A phenylalanine near the C terminus of the bacterial toxin CcdB stood out in the site studied here, its ring met by side chains from two helices of a 94-residue minibinder.

The target sequence was: MAQYKVYRNRRPSRGEIPFLLDVQSNLVTTSSRIVVPLVRRSGYEMLYSRLNLELTVDGAAVVASFSDLAALDERELNEVVADLSDRRDEILAAVDFLFTGH

The starting binder sequence was: KNLSLALLKDELTPQEQRAFLAANEFDAEMARRLFRGEVRPTVEGYRRAVEELFRRLEEQGLAEGNSPSFRKLLRNQLGAVFLLAAELQAAKAS

The two are predicted to dock like this:
Amino acid sequence: MAQYKVYRNRRPSRGEIPFLLDVQSNLVTTSSRIVVPLVRRSGYEMLYSRLNLELTVDGAAVVASFSDLAALDERELNEVVADLSDRRDEILAAVDFLFTGH
Amino acid sequence: KNLSLALLKDELTPQEQRAFLAANEFDAEMARRLFRGEVRPTVEGYRRAVEELFRRLEEQGLAEGNSPSFRKLLRNQLGAVFLLAAELQAAKAS
Repeated sequence: MAQYKVYRNRRPSRGEIPFLLDVQSNLVTTSSRIVVPLVRRSGYEMLYSRLNLELTVDGAAVVASFSDLAALDERELNEVVADLSDRRDEILAAVDFLFTGH
Repeated sequence: KNLSLALLKDELTPQEQRAFLAANEFDAEMARRLFRGEVRPTVEGYRRAVEELFRRLEEQGLAEGNSPSFRKLLRNQLGAVFLLAAELQAAKAS
């Protein structure tokens, strides 16, 4: 349960959404986590937006869609496949844009 | 398009899926209000926003049949908006 970790999606939606990025602050402990879905780049419409971040996870090209935040039970977040703390500034910029529109 | 719904829909009834979409629109509106200072990211602001959300779902005919766990999910999602807003405001103040 750490901010910026990427988890494998184990829900039936995993064909469309293979991974989940945890964006919730590590300073807040709850039974749920705030995640951003990561979809396959090839299956994503070509919409340039500050709310979409292109990434590579587990060798796959994916897009993080920040406008689609979801809360999941923390028990669903088990298999870590990547750590994106080195992309922290980009992730925080997308979250900031989500709230500010700037 | 609505990837948060796509992520979660297997645990939601069709009625809950419609309510989830309406709640997403409300959360987006609330995020803008928080940023503009029209709502403060406090416990009181959060409680009032939760009351407003469920009132809006009731007015839209989207409240009946929502499970307790689904209502908790909606509160958690709105709470995430408030938490992130508070973190952003704290960062700007320093």

Binder helices 2 and 4 converged on that phenylalanine, target F99, while helix 1 lay along a mixed polar and hydrophobic surface that included target R11 and D68. Each candidate was made from the working design, the best sequence at that point, and compared with it. All structures, and every gain, loss or unchanged result, were computed rather than measured.

## Candidate 1: S4→L and L7→W

In helix 1, binder S4, which rested against target D68, became leucine. Binder L7, which touched target R11, L20 and L72 and made a backbone hydrogen bond to S13, became tryptophan. Predicted affinity was lower. The complex could not be modelled reliably, so crowding by either larger side chain was only a possible explanation.

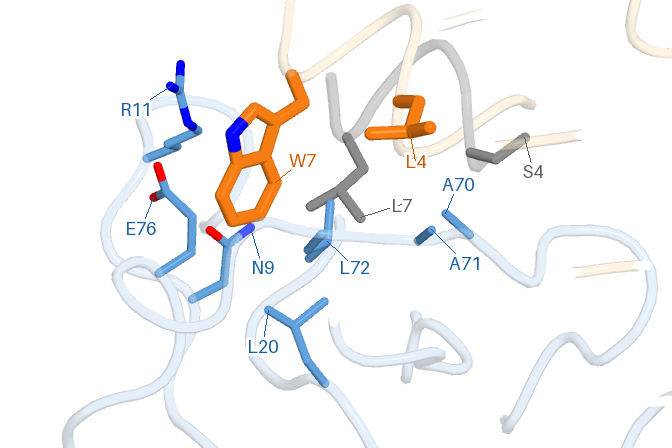
Binder L7→W and S4→L are shown near target R11, L20 and L72, with old side chains gray, new ones orange and target residues blue. Here and below, any dashes link polar atoms that lie close in one sampled model; only those that persist from model to model count as bonds in the text.

## Candidate 2: L3→Y

Binder L3 lay against target I17, P37, V39 and D68, with a backbone hydrogen bond to D68. Tyrosine here was predicted to improve binding and entered the working design. It gave up P37 but reached target Y44 and hydrogen-bonded to the backbone of G43. A longer aromatic side chain probably covered this largely hydrophobic patch more fully.

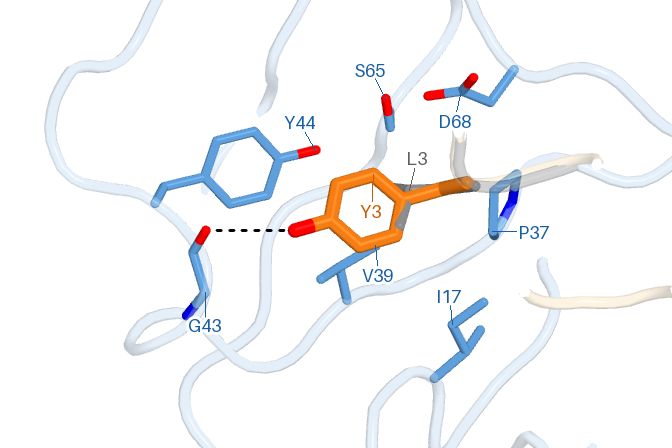
Binder L3→Y is shown with target I17, V39, G43, Y44 and D68.

## Candidate 3: D10→W

Tryptophan replaced binder D10, a helix 1 residue that formed a salt bridge with target R11 and touched P12. Predicted affinity was far lower, and no dependable structure emerged. Losing the carboxylate that paired with the arginine was a likely cause, though the bulky indole may have contributed.

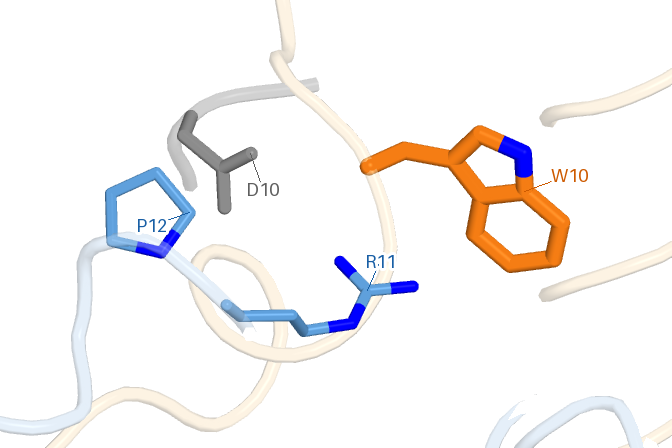
Binder D10→W, laid onto the working design's pose, is shown beside target R11 and P12.

## Candidate 4: F35→G

Binder F35 in helix 2 pressed against target F99 and T100, and mutation to glycine removed its side chain. Predicted affinity was far higher, and G35 was carried forward.

Glycine only grazed those residues. Binder Y3 also lost its hydrogen bond to target G43, and binder L84 its contact with target V95, so the contacts did not explain the gain. Perhaps the ring had kept helix 2 from settling comfortably against F99.

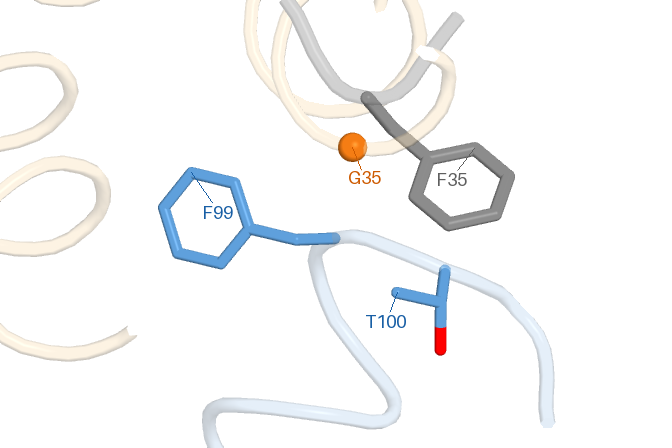
Binder F35→G is shown opposite target F99 and T100.

## Candidate 5: Y3→E

Binder Y3, now touching target E16, I17, V39, Y44 and D68, was changed to glutamate. The mutation was predicted to impair binding severely. Of those partners only V39 and D68 remained, and binder K1 lost its salt bridge to target E16. A negative charge was probably ill suited to a hydrophobic patch flanked by acidic residues.

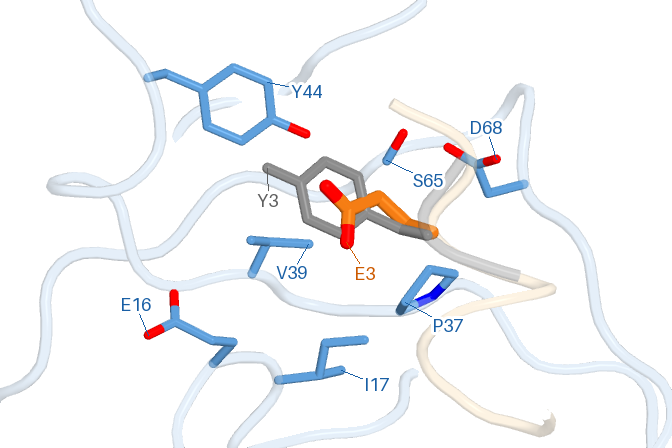
Binder Y3→E is shown among target E16, I17, V39, Y44 and D68.

## Candidate 6: S4→A and A91→L

Alanine replaced binder S4, which touched target D68 and made a backbone hydrogen bond to it. Leucine replaced binder A91, a helix 4 residue with no lasting target contact. Together they were predicted to improve binding, and both were kept.

A4 stayed against D68 without the hydrogen bond, L91 reached target L92, and binder L84 regained target V95. Added hydrophobic contact along helix 4 was a plausible reason, but neither mutation was tested alone.

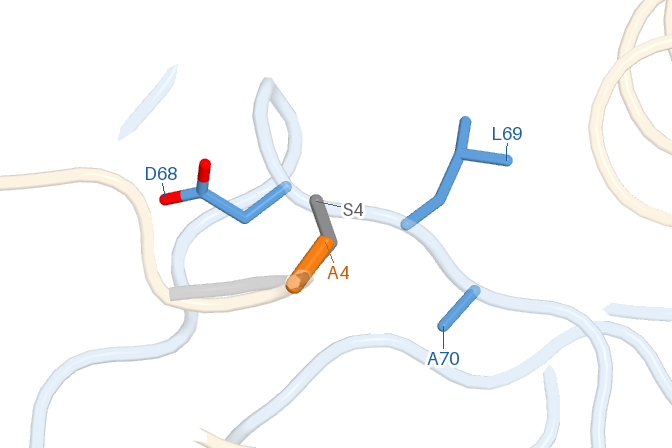
Binder S4→A is shown with target D68, L69 and A70.

## Candidate 7: Y3→W and L91→Q

Binder Y3, spanning the patch around target I17, V39 and Y44, became tryptophan, while binder L91, resting on target L92, became glutamine. The pair had lower predicted affinity.

W3 preserved most of the tyrosine's contacts and hydrogen-bonded to Y44, whereas Q91 merely brushed target R88 and L92. This suggested a cost from losing the contact between leucines, although a poorer fit of the indole could not be excluded.

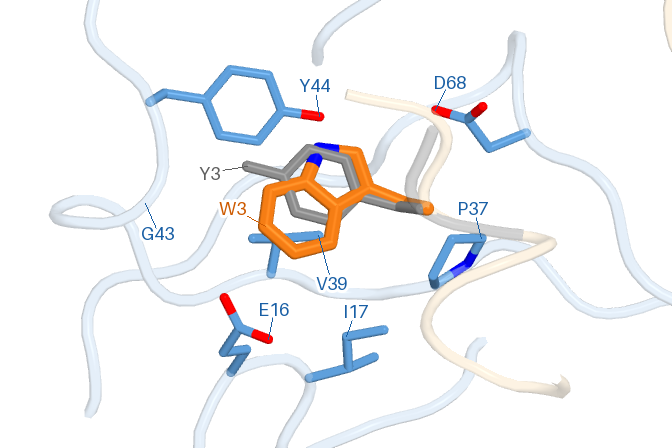
Binder Y3→W is shown with target I17, P37, V39, Y44 and D68.

## Candidate 8: G35→V and E87→L

Valine replaced binder G35, which scarcely reached target F99 and T100. In helix 4, leucine replaced binder E87, which lay against target S25 and hydrogen-bonded to its backbone. Predicted affinity was much lower.

V35 met F99 and T100, but neighbouring binder L34 lost contact with F99. L87, lacking a polar tip, left S25 and only skimmed target Q3 and L92. Crowding at helix 2, the missing hydrogen bond, or both could have been responsible.

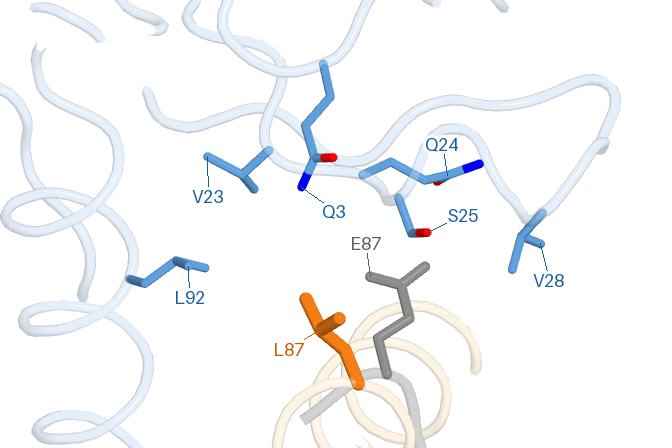
Binder E87→L is shown with target Q3, S25 and L92.

## Candidate 9: L7→P and E11→Y

Binder L7, seated against target R11, L20 and L72, became proline, and binder E11, salt-bridged to R11, became tyrosine. These mutations were predicted to impair binding greatly, and the binder could not be placed with confidence. Proline may have distorted helix 1, and tyrosine could not supply the lost charge, but the two effects were not separated.

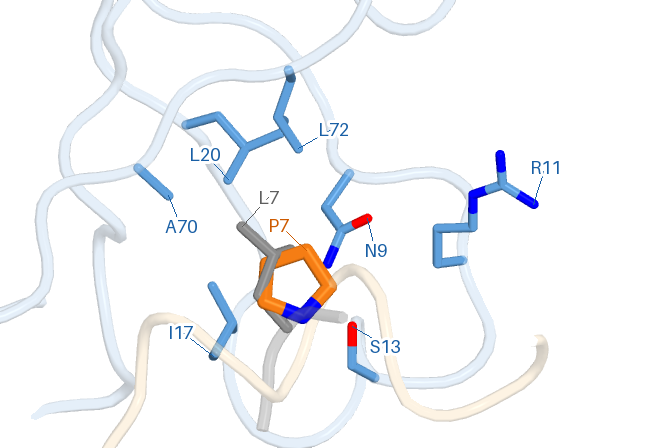
Binder L7→P is shown near target R11, S13, L20 and L72.

## Candidate 10: G35→Y

Binder G35, in faint contact with target F99 and T100, was changed to tyrosine alone. The result was a far lower predicted affinity. The ring lay against both target residues, and binder L34 again lost F99. Phenylalanine, valine and tyrosine had each made more contact here than glycine, always in poorer designs, suggesting that bulk at this position disturbed the surrounding fit.

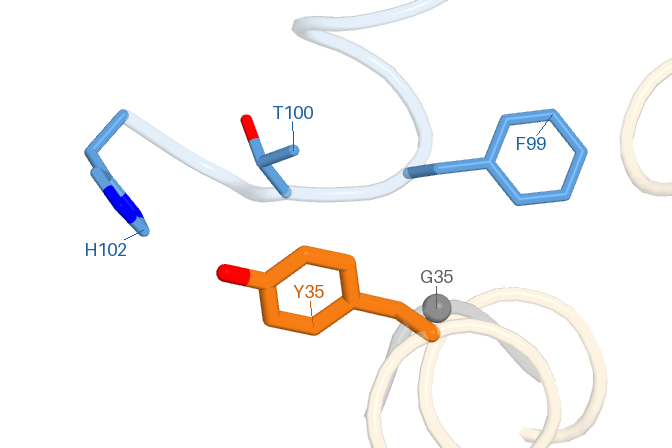
Binder G35→Y is shown beside target F99, T100 and H102.

## Candidate 11: K1→S

Serine replaced binder K1, which formed a salt bridge from the N-terminal loop to target E16. Predicted affinity was essentially unchanged, and the working design retained lysine. S1 found no stable partner. An ion pair at a chain end may have been worth little, since water competes well for exposed charges.

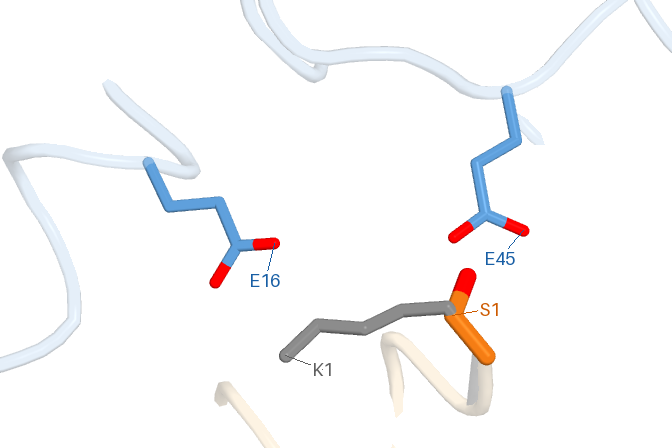
Binder K1→S is shown with target E16 and E45.

## Candidate 12: N2→L and L34→E

Binder N2, a loop residue that grazed target D68, became leucine, and binder L34, which leaned on target F99, became glutamate. Predicted affinity was far lower, with no trustworthy model of the complex. Placing a charge against the phenyl ring seemed the likelier cause, though the loop mutation could have shared the blame.

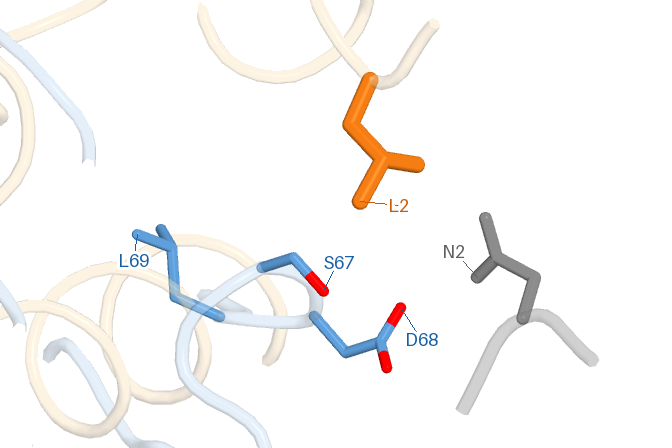
Binder N2→L, laid onto the working design's pose, is shown with target S67, D68 and L69.

## Candidate 13: L7→W and R32→K

Tryptophan was introduced at binder L7, beside target R11, L20 and L72, together with lysine at binder R32, a helix 2 residue that hardly reached target F99. The combination was predicted to impair binding strongly and gave no reliable structure. Because R32→K conserved the charge at a marginal contact, suspicion fell on the size of W7, although that mutation was never isolated.

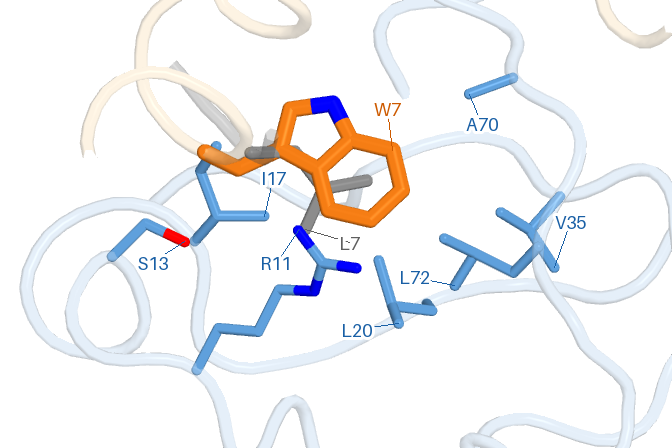
Binder L7→W is shown among target R11, I17, L20 and L72.

## Candidate 14: Q77→R and A85→R

Two helix 4 residues became arginine. Binder Q77 had touched target A70 and hydrogen-bonded to the backbones of L69 and A71, and binder A85 had touched target F99. Predicted affinity stayed about level, and neither mutation was adopted.

R77 bonded to the backbones of target S67 and L69, R85 still met F99, and binder A4 gained a backbone hydrogen bond to target D68. One set of polar contacts apparently substituted for another.

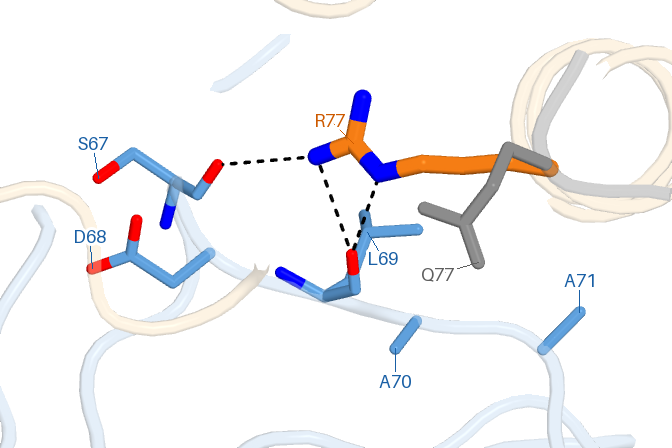
Binder Q77→R is shown along target S67 to A71.

## Candidate 15: A31→M and Q77→L

Methionine replaced binder A31, which faced target F99 from helix 2, and leucine replaced binder Q77, the partner of the target backbone at L69 and A71. Predicted affinity was lower.

M31 kept F99 and added target L98, while L77 touched L69 and A70 without hydrogen bonding. Leaving those backbone groups unpaired may have outweighed the added hydrophobic contact, or methionine may have crowded helix 2.

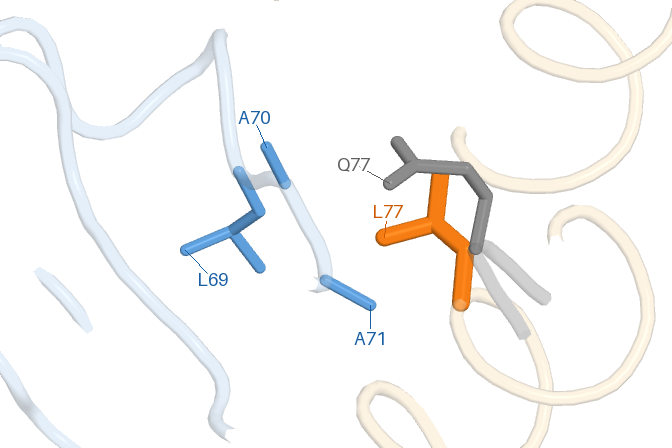
Binder Q77→L is shown with target L69, A70 and A71.

## Candidate 16: Y3→L and V81→A

Binder Y3, on the patch around target I17 and Y44, reverted to leucine, and binder V81 in helix 4, against target F99, shrank to alanine. This was predicted to impair binding. L3 no longer reached target E16 or Y44, while A81 still touched F99. The result agreed with the earlier preference for tyrosine and left the effect of A81 unresolved.

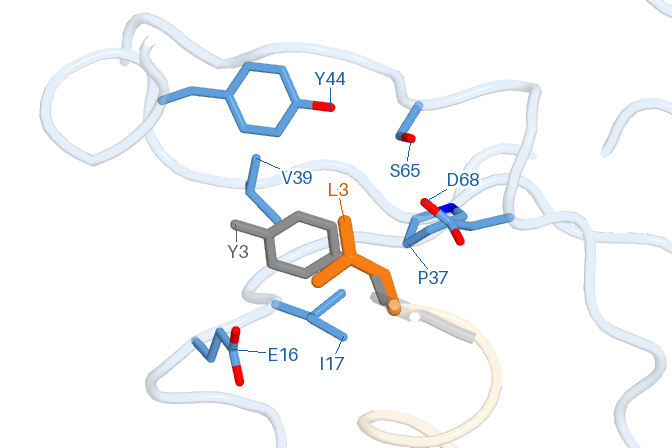
Binder Y3→L is shown with target E16, I17, V39, Y44 and D68.

## Candidate 17: L8→F and E87→Q

Binder L8 in helix 1, only lightly touching target R11, A70 and L72, became phenylalanine. Binder E87, hydrogen-bonded to the backbone of target S25, became glutamine. Predicted affinity was higher, and both mutations joined the working design.

F8 settled against the residues that leucine had skimmed. Q87 kept the S25 bond, added one to the backbone of target V23 and touched Q24. Binder L7 gained contact with target I17 and a backbone hydrogen bond to R11, while binder Y3, Q77 and L88 lost their links to target E16, L69 and V95, respectively. The ring may have filled a gap, and an amide can donate hydrogen bonds where a carboxylate only accepts them, but the credit could not be divided.

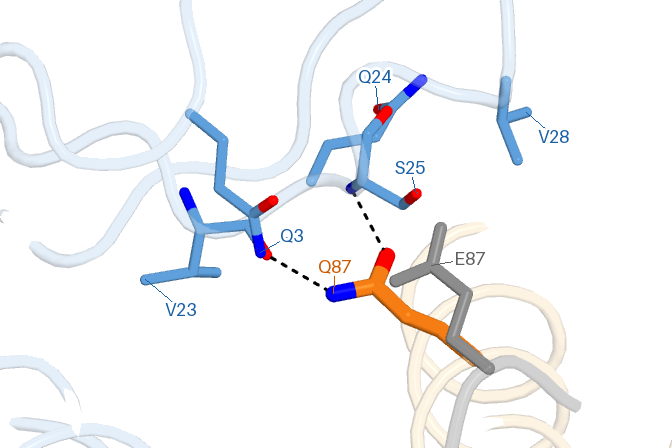
Binder E87→Q is shown with target V23, Q24 and S25.

## What the predictions favored

Candidate 17 was the best design overall, with far higher predicted affinity than the start and a confidently modelled interface. It carried L3→Y, S4→A, L8→F, F35→G, E87→Q and A91→L.

Its sequence was: KNYALALFKDELTPQEQRAFLAANEFDAEMARRLGRGEVRPTVEGYRRAVEELFRRLEEQGLAEGNSPSFRKLLRNQLGAVFLLAAQLQALKAS

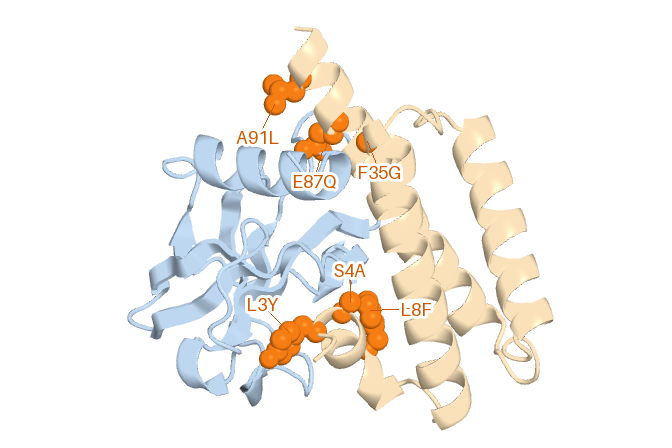
The final complex is shown with the target pale blue, the binder pale orange and side chains that differ from the start as orange spheres.

On binder helix 1, the predictions favored tyrosine at position 3 for the patch around target I17, V39 and Y44, and acids at 10 and 11 facing target R11. Paired mutations also pointed to a small residue at 4, leucine at 7 and phenylalanine at 8. The charge at binder position 1 appeared dispensable.

Around target F99, they favored a hydrophobic surround of binder A31, L34, V81 and L84, with glycine at 35 apparently leaving room. Elsewhere on helix 4, the best design offered side chains able to hydrogen-bond to the target backbone at 77 and 87, and leucine at 91 against target L92, although this evidence also came from pairs.

The clearest things to avoid in the binder were an acid at position 3, tryptophan in place of D10 and an aromatic ring at 35. With less certainty, the predictions also disfavored tryptophan or proline at 7, an acid at 34, valine at 35 and leucine at 77 or 87.